# Exploring a minibinder's interface with PqqD

A proline in an acidic loop, with two binder helices resting against it, is the landmark of this site on the target, coenzyme PQQ biosynthesis protein PqqD from Kitasatospora. The starting design was a 91-residue minibinder, and a script chose its mutations. All structures and effects on binding here were computed, so they are plausible estimates rather than measurements.

Target sequence: MGGAWGTADGPWVGRGSPAHPIGWRLRTGVRLTEDGACDPPVLLHPEGVLLLNERSAAVLRLCDGSRGAGAITAALSAEFAEVAAEQVLAFLAGIAEQGLIEGVCLGERGGG

Starting binder: KSKLKLPNIYRIKISDAKELYKKNEPKIKEILKGFESEEGAGKFMASFVEVDEDSPELREKARKIFGTDDTETVYALIIPLIFLLRARRNQ

This is the structural model for those sequences.
Amino acid sequence: MGGAWGTADGPWVGRGSPAHPIGWRLRTGVRLTEDGACDPPVLLHPEGVLLLNERSAAVLRLCDGSRGAGAITAALSAEFAEVAAEQVLAFLAGIAEQGLIEGVCLGERGGG
Amino acid sequence: KSKLKLPNIYRIKISDAKELYKKNEPKIKEILKGFESEEGAGKFMASFVEVDEDSPELREKARKIFGTDDTETVYALIIPLIFLLRARRNQ
């Protein structure tokens, strides 16, 4: 019932929360670039460049395919005060809408 | 710990960034030449993206260095400045 069960016939299948948690990752061809000389971080993709600040870059560093929004929020709370899950969700949704991050099922072993 | 506040993200197409660089290349190079250190240049550029609100002080800084206080133009110029600074640093 493991992997095959969790994608189609799990106890929950629908538009909302899937049977497996979603981890966020940068899409192929999107790179977060930063340098240690205090200049602003930049998100590069084939069609453009996003100028980021330190807080936005911190969120995107955590988007490595292993963390859903809840785990990202928890990790940010170690570095920042007053982290609102709703703000993190809205930011991730906005970046995803721009085609720069994607959700992956956390049960996808070997693929990450 | 600082409070988390996620900013407006400035986005520009690669082609537009290239056009702005070509149009402003002498100014971009002069701006970098005016800084005593790469760290100082980096902190200066960061000061425009780490702010929570507009201010007369920020606008005057933009006019002095970029010759304009138009926010979109300033952010568009910061992108090629970042890449030129990083290219120099990594040589």

## 1. L4I/R11A/R89F

Binder Leu4 lay against target Arg55, Phe80 and Val83, Arg11 touched target Leu50, and Arg89 formed salt bridges with target Asp35 and Asp39. For binding, L4I/R11A/R89F was predicted to be detrimental.

Ala11 still reached Leu50, but Ile4 only grazed Arg55 and Phe89 had no stable partner. Both lost packing and lost charge pairing may have contributed.

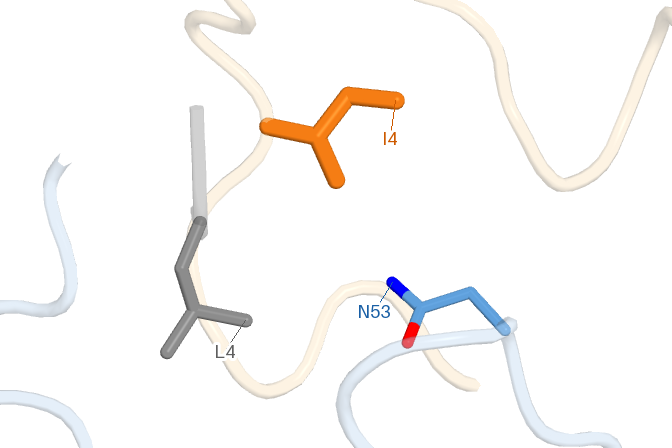
L4I near target Asn53, with the old side chain gray, the new one orange and the target blue. Each close-up shows one of several predicted models, with close polar atoms joined by dashes; the text goes by what most predictions agree on, which may be fewer bonds.

## 2. K13I/I14M

Binder Lys13 skimmed target Glu47 and Gly48, while Ile14 leaned on Glu47 and shared a backbone hydrogen bond with it. With K13I/I14M, predicted affinity diminished versus the starting design.

Ile13 reached target Gln98, but Met14 made only faint contact and lacked the backbone bond, suggesting that this segment had loosened.

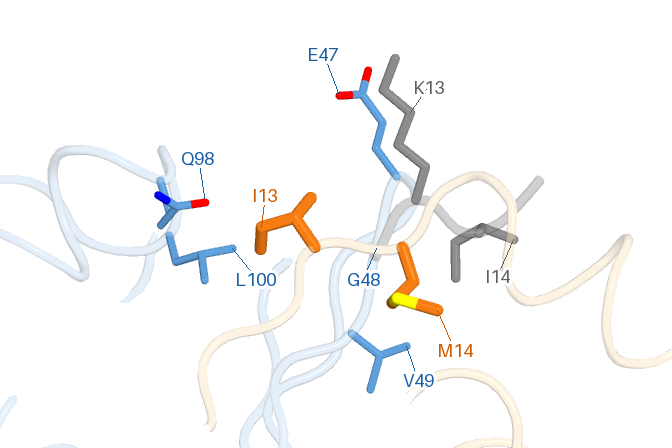
K13I/I14M beside target Glu47, Gly48, Val49 and Gln98.

## 3. L4S/F83K

This mutant altered binder Leu4, beside target Phe80 and Val83, and binder Phe83, which covered target Leu44 and Val49. Modelled binding was greatly diminished.

The binder could not be placed reliably. Both mutations put polar groups against nonpolar surfaces, probably sacrificing the benefit of shielding those surfaces from water.

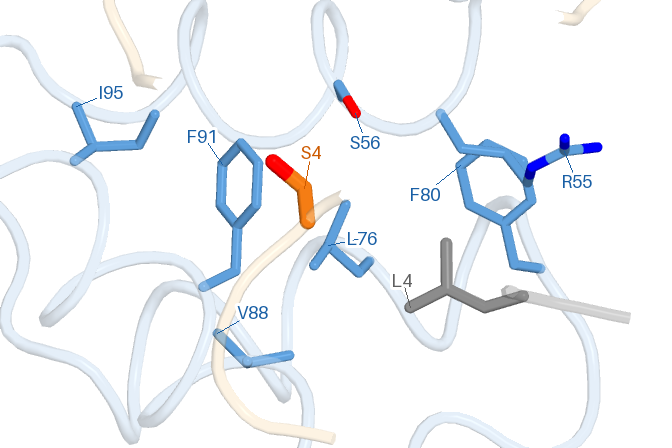
L4S overlaid on the earlier pose, near target Arg55, Phe80 and Phe91.

## 4. L6W/R86N/R89Q

Binder Leu6 touched target Arg55, Gln87 and Phe91, while binder Arg86 and Arg89 both paired with target Asp39. Set against L6W/R86N/R89Q, the starting design was predicted to be much the better binder.

No dependable complex emerged. Neutral amides cannot replace salt bridges, and tryptophan may have been too bulky, but these effects could not be separated.

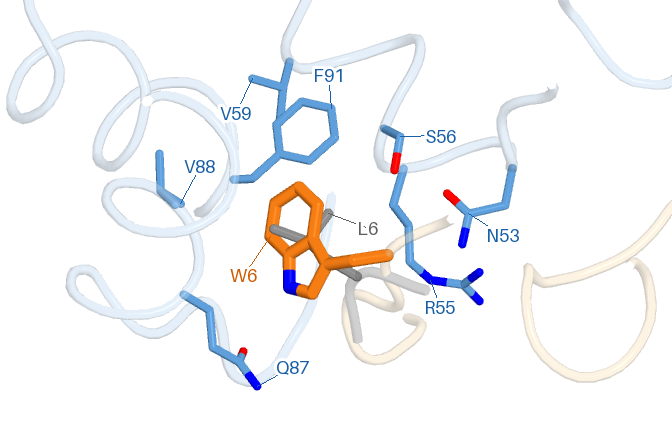
L6W among target Arg55, Val59, Gln87 and Phe91.

## 5. R11Q/I14M

Binder Arg11 rested on target Leu50, and Ile14 was bonded to the backbone of target Glu47. As a result of R11Q/I14M, predicted affinity increased, and this became the best design so far.

Gln11 kept the Leu50 contact and added hydrogen bonds to target His45 and Gln98. Met14 retained the backbone bond and settled against target Gly48 and Val49. Glutamine both donates and accepts hydrogen bonds, which may suit this spot. Since I14M also appeared in the unfavorable mutant 2, R11Q is the likelier contributor, though it was not tested alone.

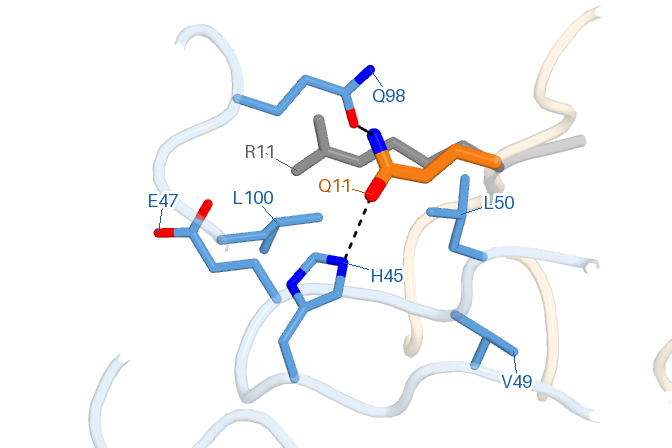
R11Q beside target His45, Leu50 and Gln98.

## 6. Q11N/V49T/D52W

Binder Gln11 bonded to target His45 and Gln98, binder Val49 sat against target Pro40, Leu51 and Asn53, and binder Asp52 paired with target Arg55. Q11N/V49T/D52W was computed to be severely detrimental to binding.

The binder's position became uncertain. A shorter amide, a hydroxyl in a largely nonpolar contact and a lost salt bridge are all possible causes.

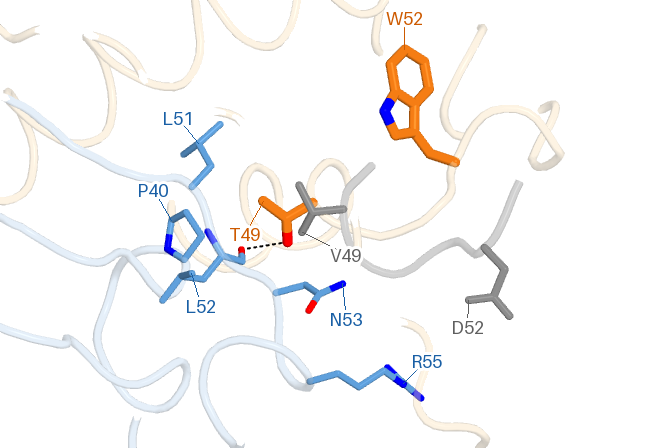
V49T/D52W near target Pro40, Leu51, Asn53 and Arg55.

## 7. K1E/K5R/K13L

Binder Lys1 brushed target Ala81, the backbone of Lys5 bonded to target Arg55, and Lys13 skimmed target Glu47 and Gly48. With K1E/K5R/K13L, expected affinity fell far below that of the best design so far.

There was no trustworthy pose, and such light contacts hardly explain the drop. Reduced positive charge near an acidic target surface is one possibility.

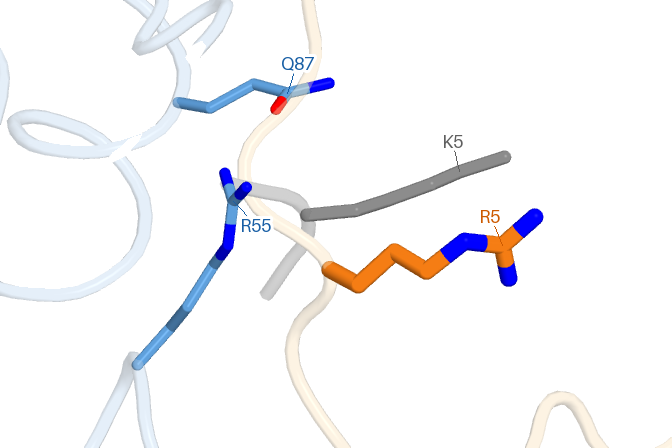
K5R beside target Arg55 and Gln87.

## 8. Q11R/Y75F

Here the mutations fell on binder Gln11, partner of target His45 and Gln98, and binder Tyr75, which lay on target Leu51. Predicted binding was diminished.

Phe75 preserved the Leu51 contact, whereas Arg11 touched target Leu50 and Gln98 without glutamine's hydrogen bonds. This supports a role for those bonds, although losing the tyrosine hydroxyl could also have mattered.

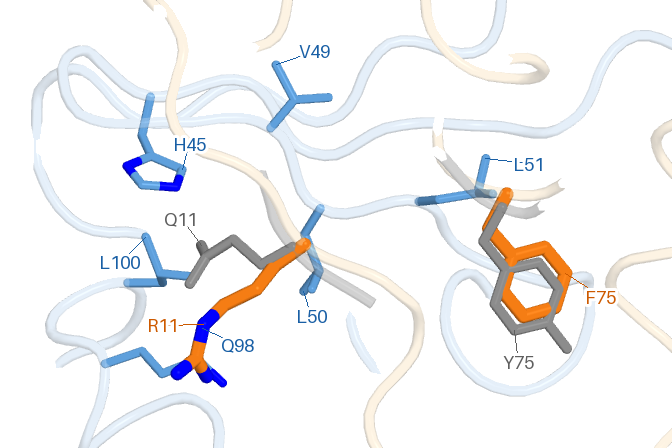
Q11R/Y75F with target His45, Leu50, Leu51 and Gln98.

## 9. E50Q/R86K

Binder Glu50 contacted target Asn53, Glu54 and Arg55. Binder Arg86 paired with target Asp39 and hydrogen-bonded to target Thr33 and the Pro40 backbone. Against E50Q/R86K, the best design so far was expected to remain the stronger binder by far.

The complex was not modelled with confidence. Lysine keeps the charge but lacks arginine's broad guanidinium group, so it plausibly could not serve the same partners. E50Q may share the blame.

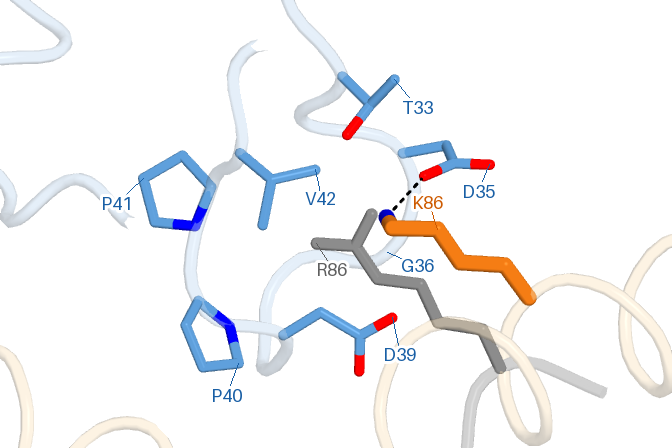
R86K near target Thr33, Asp35, Asp39 and Pro40.

## 10. L4I/Q11R/I79T

Binder Leu4 nestled against target Phe80 and Val83, Gln11 bonded to target His45 and Gln98, and Ile79 covered target Val49 and Leu51. Following L4I/Q11R/I79T, computed affinity decreased sharply.

No clear binding arrangement was found. L4I and Q11R had each appeared in an unfavorable mutant, and threonine may have further weakened the nonpolar cover over the target strand.

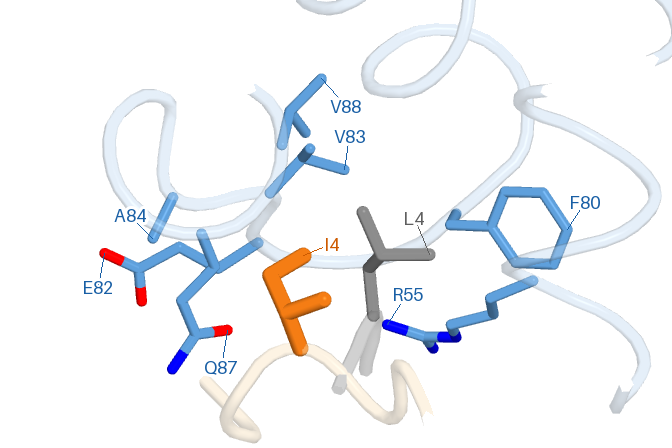
L4I among target Arg55, Phe80 and Val83.

## 11. E50D/R86L

Binder Glu50 bonded to the backbone of target Glu54, and Arg86 engaged target Thr33, Asp39 and Pro40. For modelled binding, E50D/R86L was strongly detrimental.

The pose was again unreliable. Leucine offers none of arginine's polar interactions, and aspartate keeps a negative charge near Glu54 with less reach, so either could have hurt.

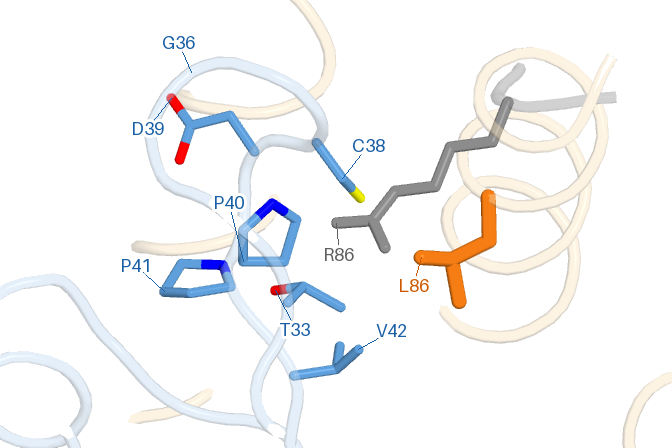
R86L facing target Thr33, Asp39 and Pro40.

## 12. L4Y/M45S

Binder Leu4 contacted target Arg55, Phe80 and Val83, while binder Met45 lay on target Pro40. L4Y/M45S left predicted affinity far lower than in the best design so far.

Without a credible structure the cause is speculative: tyrosine may not fit leucine's space, and serine is probably too small to cover the proline.

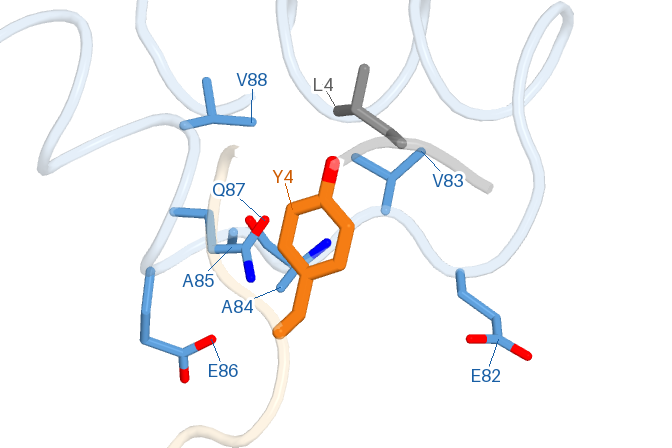
L4Y overlaid on the earlier pose, near target Glu82, Val83 and Val88.

## 13. K1L/Y10M

This mutant replaced binder Lys1, lightly touching target Ala81, and Tyr10, which rested on target Leu51 and bonded to its backbone. Binding was predicted to weaken.

Leu1 found target Phe80, but Met10 only grazed the target strand, and binder Met14 lost its backbone bond to target Glu47. The new terminal contact apparently could not offset looser backbone pairing.

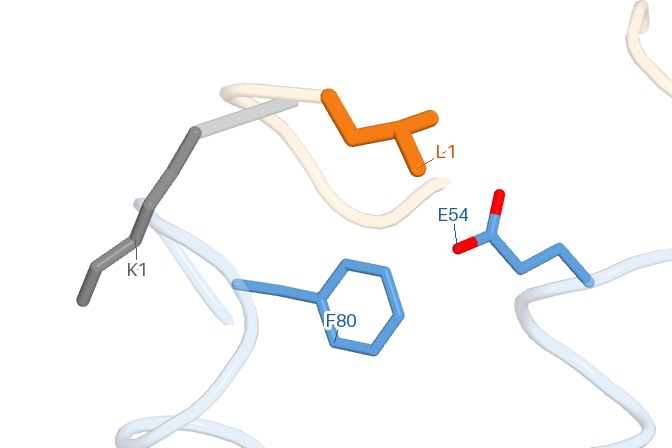
K1L with target Glu54 and Phe80.

## 14. I9V/A46N/E50N

Binder Ile9 touched target Leu50, Phe91 and Ile95, Ala46 met target Pro40, and Glu50 sat near the like-charged target Glu54. I9V/A46N/E50N was predicted to outperform the best design so far as a binder, and was carried forward.

Asn50 still bonded to the Glu54 backbone, now without the opposing negative charges. Asn46 touched target Asp39 as well as Pro40, while Val9 gave up Ile95. Relief of repulsion is an attractive explanation, but no mutation was isolated.

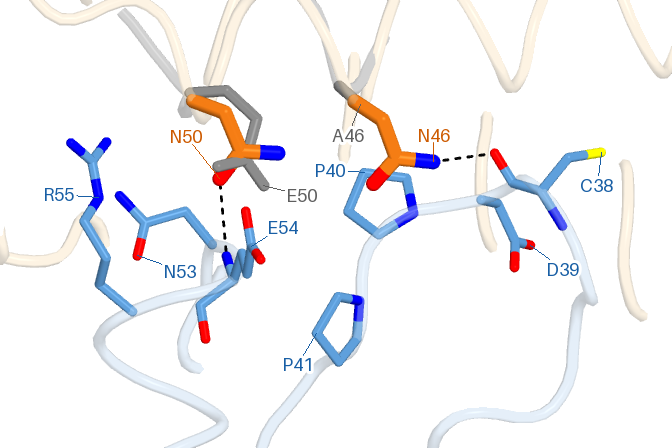
A46N/E50N beside target Asp39, Pro40, Glu54 and Arg55.

## 15. E39K/G42D

Binder Glu39 had no consistent target partner, and Gly42 lay just within reach of target Cys38 and Asp39. As a result of E39K/G42D, expected affinity decreased steeply.

The binder had no well-defined placement. Asp42 would bring bulk and negative charge toward the acidic loop, a likely penalty, though E39K may have contributed.

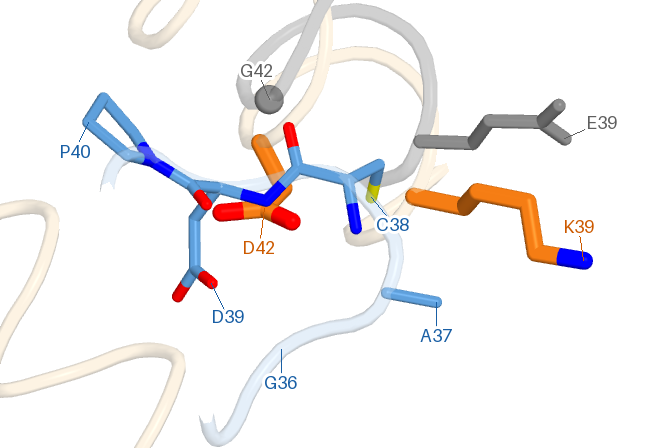
E39K/G42D overlaid on the earlier pose, by target Cys38, Asp39 and Pro40.

## 16. Y10Q/I12M

Binder Tyr10 and Ile12 made backbone hydrogen bonds with target Leu51 and Val49, respectively. For binding, Y10Q/I12M was predicted to be beneficial, and both mutations were kept.

Met12 preserved its backbone bond, while Gln10 did not. Nearby, the backbones of binder Val9 and Gln11 gained bonds to target Gln98, replacing one from the Gln11 side chain, and binder Pro7 met target Ser56. The gain may reflect a resettled loop, since the new side chains' own contacts do not explain it.

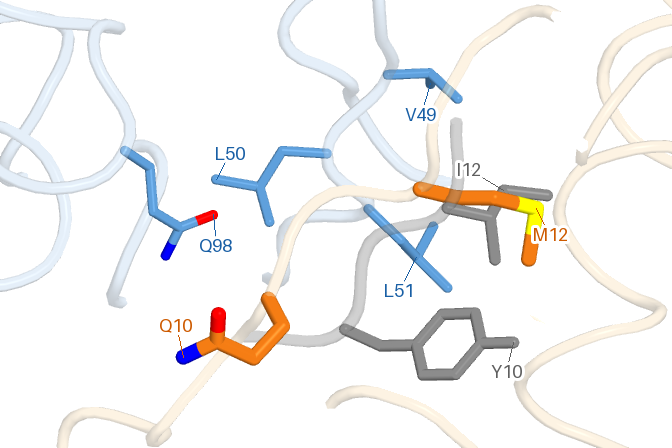
Y10Q/I12M along target Val49, Leu50, Leu51 and Gln98.

## 17. N8P/A17V

Binder Asn8 made no lasting target contact, and Ala17 scarcely reached target Val49. With N8P/A17V, predicted affinity was roughly retained, and the mutations were not adopted.

Pro8 also lacked a partner and Val17 remained marginal, as might be expected at the edge of an interface.

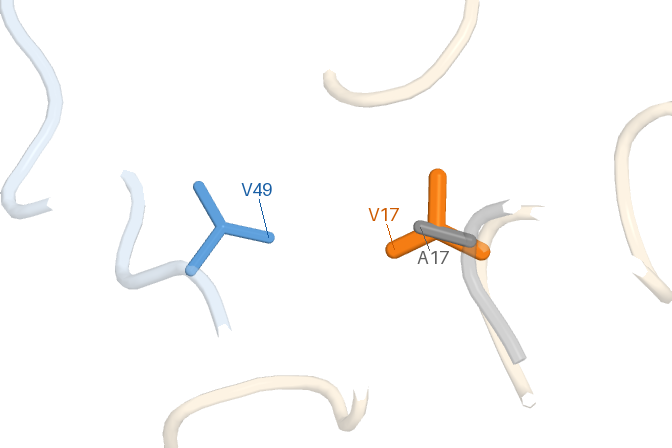
A17V near target Val49.

## What the target wants

The overall best was mutant 16, which differed from the start by I9V/Y10Q/R11Q/I12M/I14M/A46N/E50N. It was predicted to bind far better than the starting design, with a confidently modelled interface.

Final binder: KSKLKLPNVQQMKMSDAKELYKKNEPKIKEILKGFESEEGAGKFMNSFVNVDEDSPELREKARKIFGTDDTETVYALIIPLIFLLRARRNQ

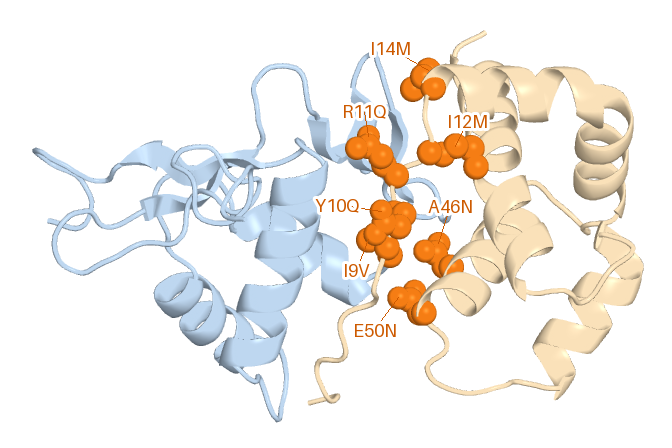
The final complex, with the target pale blue, the binder pale orange and the mutated side chains as orange spheres.

Because mutations always came in groups, preferences at single positions remain inferences. Along the target strand, the predictions favor a binder loop that pairs through its backbone at positions 12 and 14 with target Val49 and Glu47, with glutamine at 11 reaching target His45 and Gln98. They also favor nonpolar cover: binder Leu4 and Leu6 near target Phe80 and Phe91, binder Met45 and Val49 on target Pro40, and binder Ile79 and Phe83 over target Leu44, Val49 and Leu51.

For charge, the predictions favor binder arginines at 86 and 89 facing target Asp39, and a neutral asparagine at 50 beside target Glu54. They argue against adding acid near the target's acidic loop, putting polar or much larger side chains into the nonpolar contacts, and assuming that conservative swaps such as leucine to isoleucine or arginine to lysine are harmless.